Mutating an antibody Fv against a UPF0235 protein

The target is UPF0235 protein SAMN02745220_01382 from Desulfocapsaceae: MSYLAINRDGSLLIRVYVQPKASRNSIIGIHDDALKIAVTSPPVDGKANQAVAGYLAKVLGVAKRDINLSSGQTSRRKVFQVSGKTMEEVHGLIESILAD

The starting Fv, numbered sequentially along its heavy (HC) and light (LC) chains, is: VH: EVQLVESGGGLIQPGGSLRLSCAASGFTISDYGMSWVRQAPGKGLEWVSVIQASGSTYYADSVKGRFTISRDNSKNTLYLQMSSLRAEDTAVYYCARTKGSYFEYWGQGTMVTVSS VL: DIQMTQSPFTLSASVGDRVTITCRASQSDGSVFNWYQQKPGKAPKLLIYAAINLYSGVPSRFSGSESGTDFTLTISSLQPEDFATYYCQQNFGIPATFGQGTKVEIK

Folding the sequences together gives this model.
């Protein structure tokens, strides 16, 4: 699992590569050890960051407060911290999406 | 209020052993990741070890096999058992409460000196 | 392994100055960056987490930013209590790496 790591406090880190200005929000693949996520938001004023966080919360079934940007405020390569799910749960959800 | 108080530092010969303690108050130690971070005199900070809330433990390569992190939840206390000590282990040792990727609260530190 | 370079090592400044300290990663891999302040004989204190977020109780004159592999701590108007050594810290996962430190001294 190249896009997931366990954080020092036991929470998860997810590497994300963001493709903004898409027609819909979706997980579209793996890009250089990151989960490639398309979002409809433009890349301005943190809107893409909020869109990715909201989309991840929806996909993983956690509250939005459980998804926090940890790195990549102004970069397409971002890291989000996830609380409330195990690595196995998150991996299973993401891999199911990628297999479709 | 969160407080962390380290103790057990001192002067020890190379090859010796020493156990550091970190007494925590204001929170339940088993709910958090707890780390040791050290600082050699006049040098920067170096992460040493962590014990996660789950009880899983991890070590920097420089101390792996020689140091053991543990905790006693009934005493709300974190420990670092150090063995096979070397001159390069000389440092102030801080315990820190870890949140996410960062060290949120720090103790005052305890000095370990390894010298012949 | 990601190499991290903190600059400058020493910075002389006056009260009221704008101070900028930079941490550079050798490549962008999504590592998390945090900033700490340490006064002589004291433990470090967290200032900024996740590159840009001000920790609770930290004065608003402190700010963090990122651009590519460059991570910056800025003090907008230096106060007497801000003369200290500053460390950046990065990690992805468990291991943590600290920068070499920047000592901010009275000019």
């Amino acid at each position: 699992m190249s896009y997931l790591a366990i954080n020092r406090d036991g929470s998860l880190l997810i590497r994300v590569y963001v493709q903004p200005k898409a027609s819909r929000n979706s997980i579209i693949g793996i890009h250089d050890d990151a989960l490639k996520i398309a979002v409809t938001s433009p890349p301005v004023d943190g809107k893409a960051n909020q869109a990715v966080a909201g989309y991840l919360a929806k996909v993983l079934g956690v509250a939005k407060r459980d998804i926090n940007l940890s790195s990549g405020q102004t970069s397409r390569r971002k890291v989000f911290q996830v609380s409330g799910k195990t690595m196995e749960e998150v991996h299973g959800l993401i891999e199911s999406i990628l297999a479709d | 209020e969160v407080q962390l108080v380290e103790s057990g530092g001192g002067l020890i010969q190379p090859g010796g052993s020493l156990r550091l303690s970190c007494a925590a108050s204001g929170f339940t130690i088993s709910d958090y990741g707890m780390s040791w971070v050290r600082q050699a005199p006049g040098k920067g900070l170096e992460w040493v070890s962590v014990i996660q809330a789950s009880g899983s433990t991890y070590y920097a390569d420089s101390v792996k096999g020689r140091f053991t992190i543990s905790r006693d939840n009934s005493k709300n206390t974190l420990y670092l058992q150090m063995s096979s000590l070397r001159a390069e282990d000389t440092a102030v040792y801080y315990c820190a409460r870890t949140k996410g990727s960062y060290f949120e609260y720090w103790g005052q530190g305890t000095m370990v000196t390894v010298s012949s | 392994d990601i190499q991290m370079t903190q600059s400058p090592f020493t910075l002389s400044a006056s009260v009221g100055d704008r101070v900028t300290i930079t941490c550079r990663a050798s490549q962008s891999d999504g590592s998390v960056f945090n900033w700490y302040q340490q006064k002589p004989g004291k433990a470090p204190k967290l200032l900024i987490y996740a590159a840009i977020n001000l920790y609770s109780g930290v004065p608003s004159r402190f700010s963090g930013s990122e651009s590519g592999t460059d991570f910056t701590l800025t003090i907008s108007s230096l106060q007497p209590e801000d003369f200290a050594t500053y460390y950046c810290q990065q990690n992805f996962g468990i291991p943590a790496t600290f920068g070499q430190g920047t000592k901010v001294e009275i000019k």

All structures and effects here are computed predictions, and none has been confirmed by experiment.

1. Q: What does LC G30F/F92N do to the starting design? A: It is predicted to impair binding. In the parent sequence, the backbone of LC Gly30 in CDR-L1 hydrogen-bonds to target Ser71, and LC Phe92 in CDR-L3 rests on target Ala5, Leu13, Arg15 and Val79. The mutant has no reliable pose, and either mutation could be responsible.

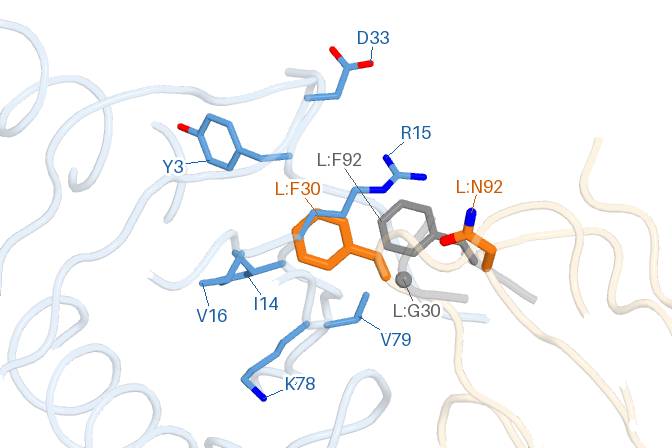
LC G30F/F92N overlaid on the parent's pose, with old side chains gray, new ones orange and target residues, including Arg15 and Val79, blue. These views use one predicted model apiece and draw its polar contacts as dashes; some don't hold up in repeat predictions, and the text doesn't count them.

2. Q: How does LC F92Q fare on its own? A: Predicted binding is weaker, and the complex cannot be modelled with confidence. A polar amide is probably a poor substitute for an aromatic ring on this largely nonpolar patch of target strands.

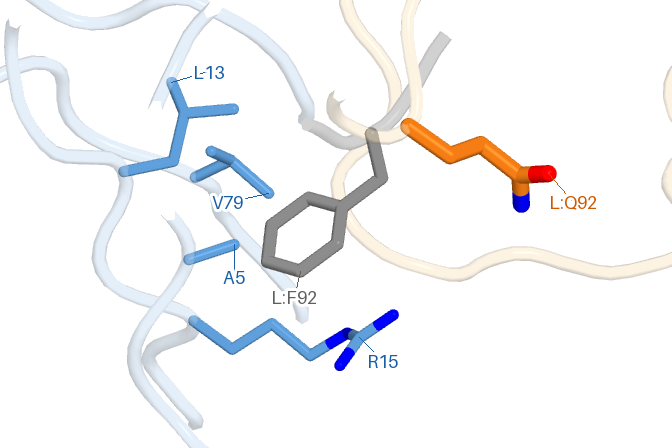
LC F92Q overlaid on the parent's pose, with target Ala5, Leu13, Arg15 and Val79.

3. Q: What follows from LC V32H/G93M? A: The mutant scores below the parent sequence. LC Val32 lies against target Ser70, while LC Gly93 only grazes target Ala5 to Arg8 and Leu13. Larger side chains may crowd these sites, but the pose is uncertain and the mutations cannot be judged separately.

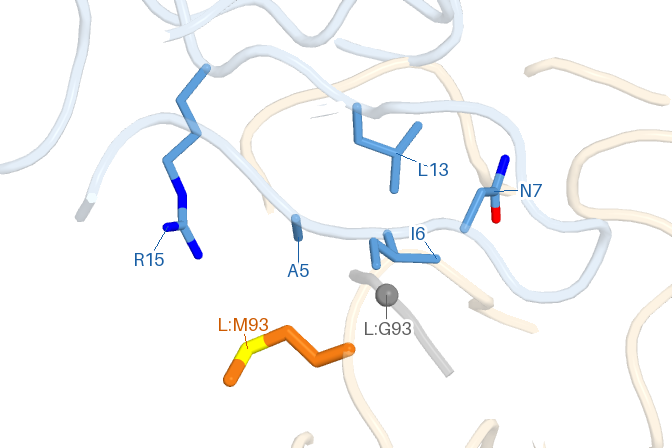
LC G93M overlaid on the parent's pose, with target Ala5, Ile6, Asn7 and Leu13.

4. Q: What about HC Y102W, in CDR-H3? A: Predicted binding is reduced, with no dependable pose. HC Tyr102 hardly reaches target Arg8, so the contacts do not explain the result.

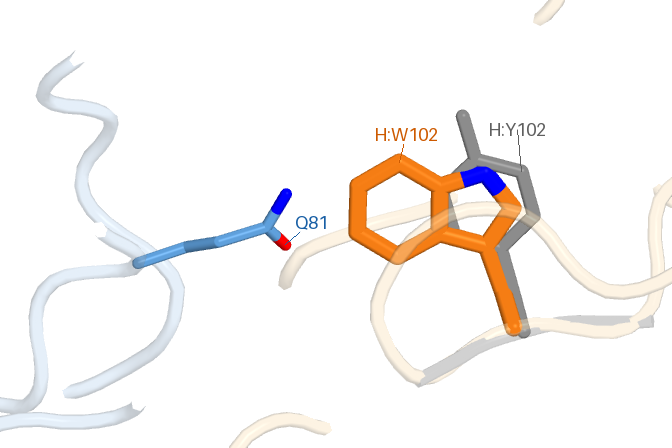
HC Y102W overlaid on the parent's pose, with target Gln81.

5. Q: How does the same loop respond to HC G100H? A: This mutation is predicted to impair binding and leaves the pose unresolved. HC Gly100 hydrogen-bonds through its backbone to target Asp9, an approach that may depend on glycine's small size or flexibility.

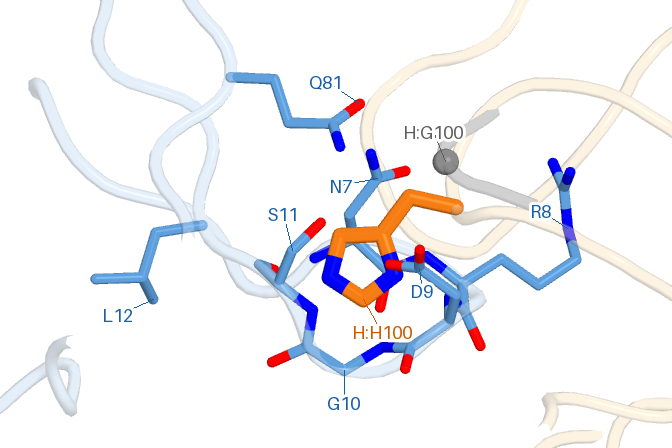
HC G100H overlaid on the parent's pose, with target Asn7 to Leu12.

6. Q: What is the effect of HC F103T? A: Predicted binding is weaker, and no trustworthy pose emerges. HC Phe103 joins HC Val50 and Thr98 in packing around target Arg8. Threonine presumably cannot replace the broad surface that a ring offers arginine.

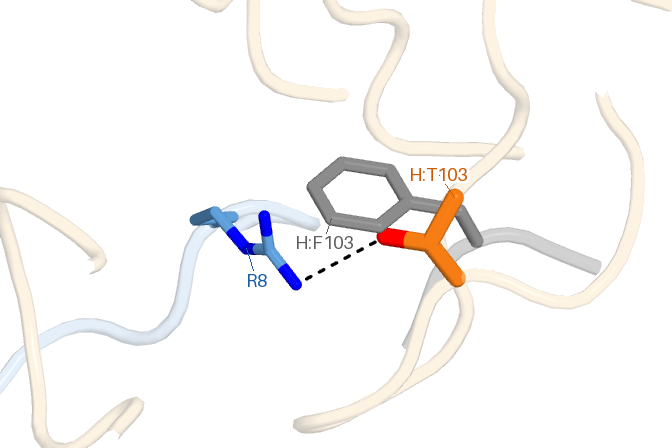
HC F103T with target Arg8.

7. Q: What happens with LC D29E/N91D? A: Predicted binding is greatly improved, and this mutant becomes the parent sequence. LC Asn91 hydrogen-bonds to target Arg8, whereas Asp91 forms a salt bridge with it. LC Glu29 loses the backbone hydrogen bond that Asp29 makes to target Arg15, and only brushes Arg15 and Arg77. Nearby, HC Ser101 gains a hydrogen bond to target Asn7, and LC Val32 reaches target Leu13. The new charge pair is a plausible cause, though neither mutation is tested alone.

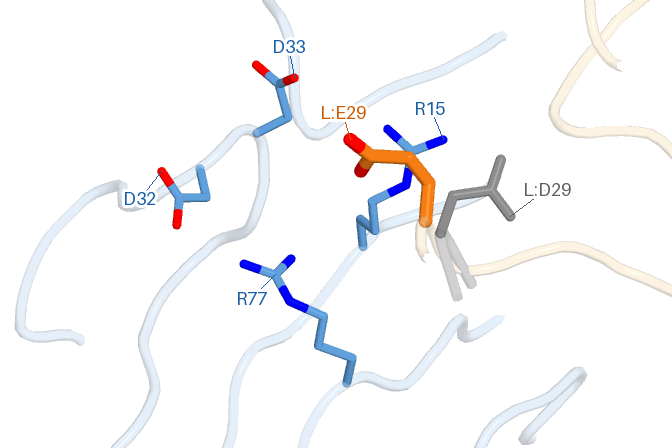
LC D29E with target Arg15, Asp32, Asp33 and Arg77.

8. Q: What does the extra methyl group of HC S101T do? A: The mutant scores below the parent sequence. HC Thr101 keeps the backbone hydrogen bond to target Arg8 but drops the bond to Asn7. It also packs against target Leu13 while LC Val32 loses that contact, suggesting that one displaces the other.

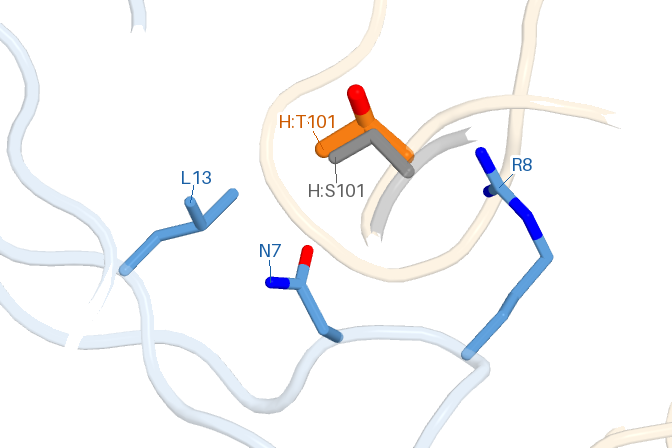
HC S101T with target Asn7, Arg8 and Leu13.

9. Q: How does HC T98D fare in CDR-H3? A: Predicted binding is reduced. HC Asp98 still lies against target Arg8 and adds a salt bridge to it. However, the backbone hydrogen bond from HC Gly100 shifts from target Asp9 to Arg8, HC Ser101 loses its bond to Arg8, and LC Val32 trades target Leu13 for Val79. With LC Asp91 already pairing with Arg8, another acid may offer too little to repay the rearrangement.

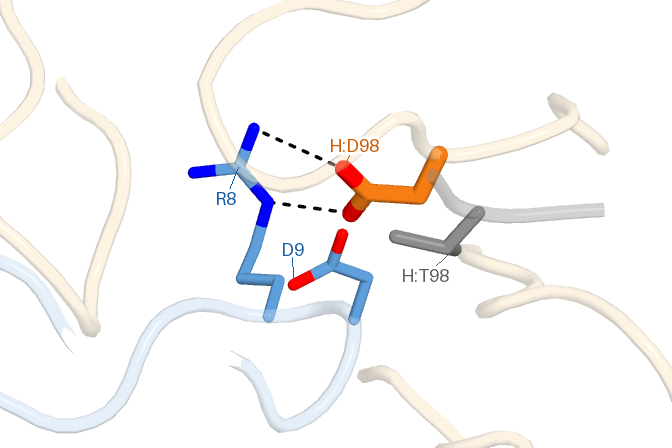
HC T98D with target Arg8 and Asp9.

10. Q: What comes of LC F92W? A: It is predicted to improve binding and is carried forward. LC Phe92 here covers target Leu4, Ala5, Leu13, Arg15 and Val79, and tryptophan extends that reach to Tyr3 and Ile14. HC Gln52 and Gly100 engage the target's Arg8–Asp9 loop more closely, although the hydrogen bonds from HC Ser101 to Asn7 and LC Gly93 to Arg8 disappear. The larger ring probably fills the patch better.

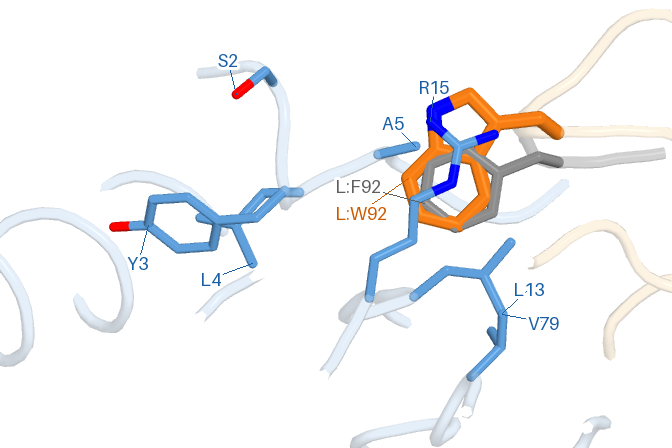
LC F92W with target Tyr3, Leu4, Ala5, Leu13, Arg15 and Val79.

11. Q: How does HC S101T behave in this new parent sequence? A: Predicted binding is weaker. HC Thr101 again takes over target Leu13 from LC Val32, and HC Gln52 and Gly100 loosen their hold on target Asp9. This parent has no Ser101 bond to Asn7 to lose, so crowding by the methyl group better explains both results.

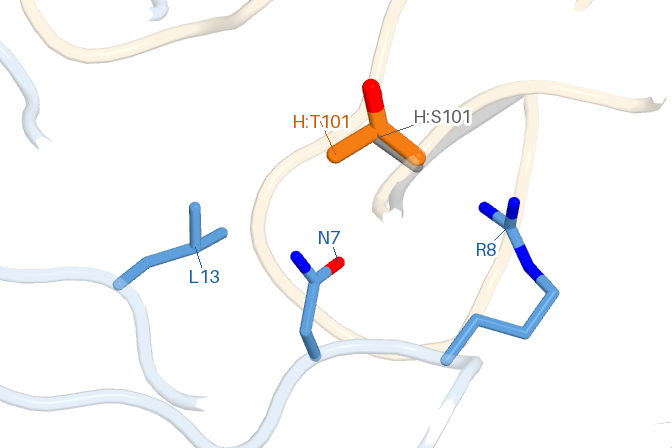
HC S101T with target Asn7, Arg8 and Leu13.

12. Q: What does LC S31D do in CDR-L1? A: It is predicted to impair binding. LC Asp31 preserves serine's backbone hydrogen bond to target Ser71 and adds a salt bridge with target Arg15, but LC Trp92 slips off target Tyr3. The bridge may not cover the cost of that loss and of stripping water from a carboxylate.

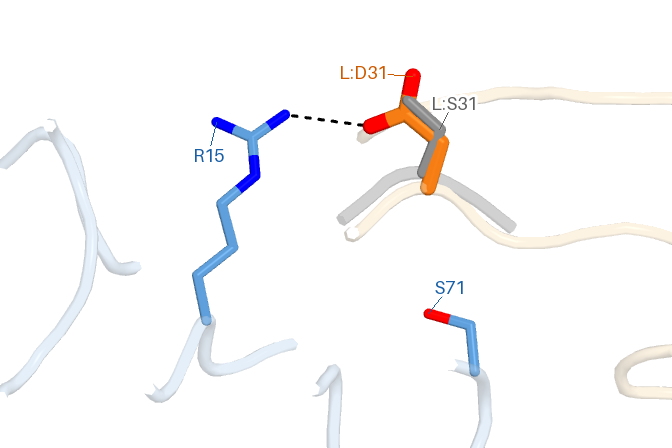
LC S31D with target Arg15 and Ser71.

13. Q: What is the outcome of LC G93Y? A: Predicted binding is sharply reduced, and the mutant cannot be placed reliably. LC Gly93 only skims the target around Ala5 to Arg8, but light contact need not mean spare room. As with the earlier methionine, a bulky side chain may clash or distort CDR-L3.

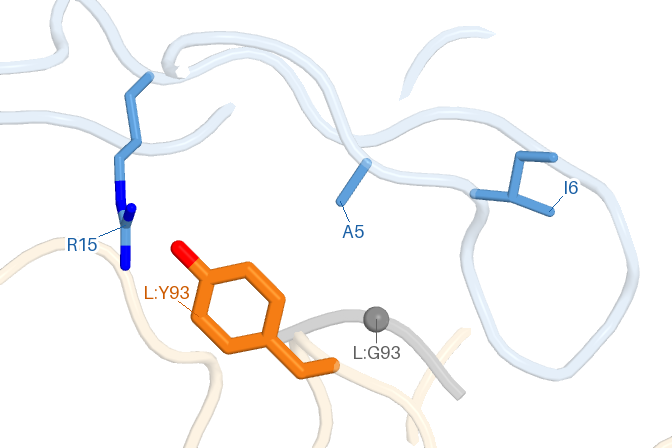
LC G93Y overlaid on the parent's pose, with target Ala5, Ile6 and Arg15.

14. Q: What does reversing a charge with LC E29R do? A: Predicted binding is stronger, making this the parent sequence. In the preceding parent, LC Glu29 has settled into a salt bridge with target Arg77. Arg29 instead packs and pairs with target Asp33 and restores the backbone hydrogen bond to Arg15, while framework residue LC Glu66 gains contact with target Ser71. These gains apparently outweigh having a like charge close to Arg15.

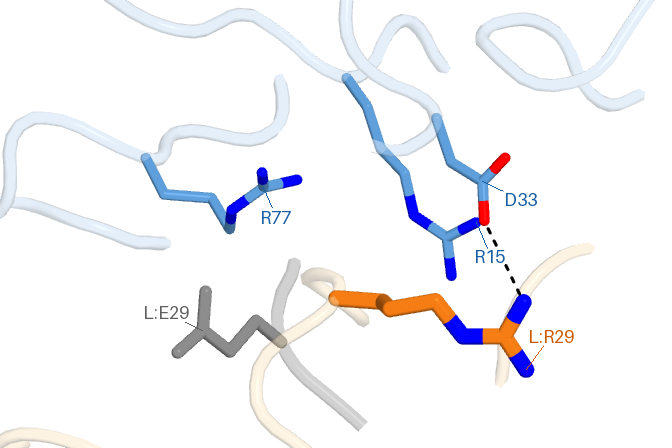
LC E29R with target Arg15, Asp33 and Arg77.

15. Q: How does HC T98D fare in this background? A: It scores far below the parent sequence. HC Asp98 again bridges to target Arg8, and new hydrogen bonds link HC Gly100 and LC Gly93 to Arg8, and HC Ser101 to Asn7. Yet HC Gly100 releases target Asp9, and HC Gln52 releases the Arg8 backbone. Weakened contact with Asp9 recurs, suggesting that the acid upsets the fit to this loop.

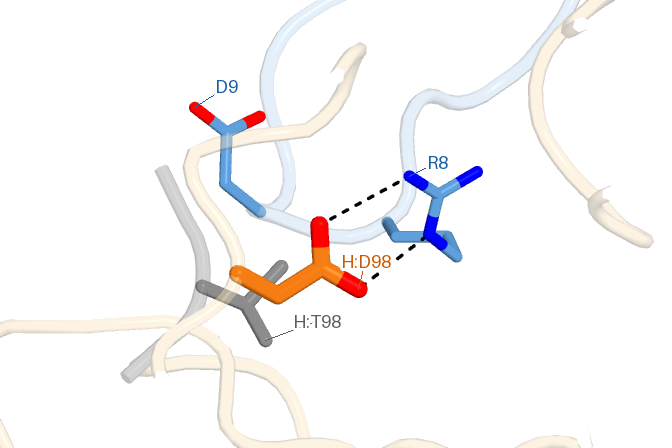
HC T98D with target Arg8 and Asp9.

16. Q: And what about HC T98D combined with LC W92F? A: Predicted binding is reduced. HC Asp98 forms its salt bridge with target Arg8, HC Gln52 and Gly100 shift from Asp9 toward Arg8, and LC Phe92 no longer reaches target Tyr3 or Ile14. The drop is smaller than with HC T98D alone, so the effects do not appear simply to add.

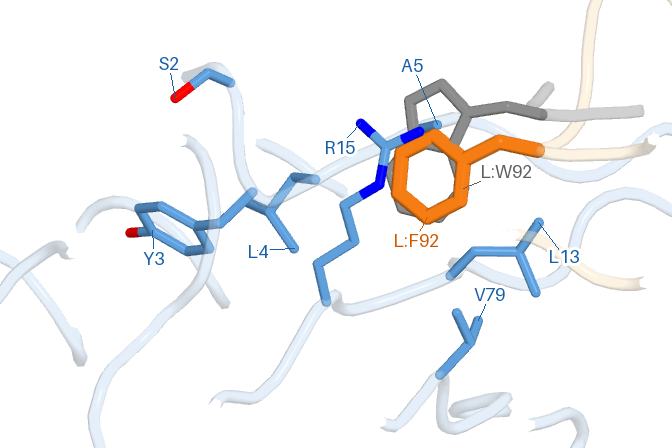
LC W92F with target Tyr3, Leu4, Ala5, Leu13, Arg15 and Val79.

17. Q: What results from LC R29W/W92E? A: Predicted binding is much weaker, with no credible pose. The mutations remove both the charge that pairs with target Asp33 and the ring that covers the patch around target Leu13 and Val79. Either loss could account for the result.

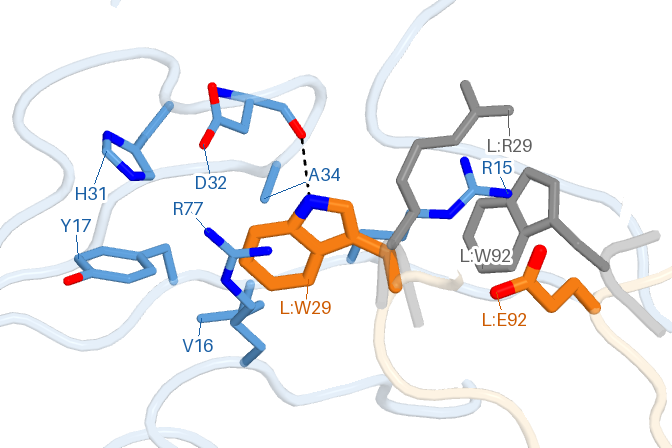
LC R29W/W92E overlaid on the parent's pose, with target Arg15, Tyr17, Asp32 and Arg77.

The best design is mutant 14, which carries LC D29R/N91D/F92W relative to the start. Its predicted binding is far stronger than the starting design's, and its interface is modelled with confidence.

Its sequence is: VH: EVQLVESGGGLIQPGGSLRLSCAASGFTISDYGMSWVRQAPGKGLEWVSVIQASGSTYYADSVKGRFTISRDNSKNTLYLQMSSLRAEDTAVYYCARTKGSYFEYWGQGTMVTVSS VL: DIQMTQSPFTLSASVGDRVTITCRASQSRGSVFNWYQQKPGKAPKLLIYAAINLYSGVPSRFSGSESGTDFTLTISSLQPEDFATYYCQQDWGIPATFGQGTKVEIK

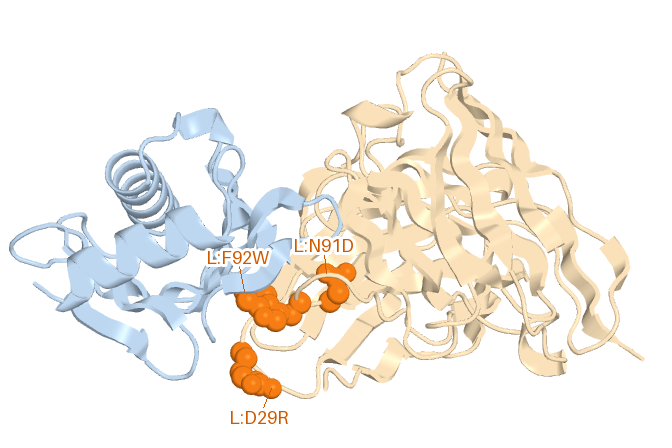
The final complex, with the target pale blue, the binder pale orange and side chains that differ from the start as orange spheres.

For this target, the predictions favor enclosing Arg8 with an acid at LC 91, a ring at HC 103 and uncharged neighbors such as HC Val50, HC Thr98 and LC Ile94. They favor a large aromatic at LC 92, preferably tryptophan, over target Ala5, Leu13, Arg15 and Val79, and arginine at LC 29 to reach target Asp33. Throughout the improving designs, HC Gln52 and CDR-H3 hold the target's Asn7–Gly10 segment, while LC Ser31, Val32 and Glu66 meet Ser70–Gln73.

The predictions also favor keeping glycine at HC 100 and LC 93, serine at HC 101 and tyrosine at HC 102. They disfavor polar replacements at LC 92 and acids at HC 98 or LC 31, where a new salt bridge comes with the loss of existing contacts.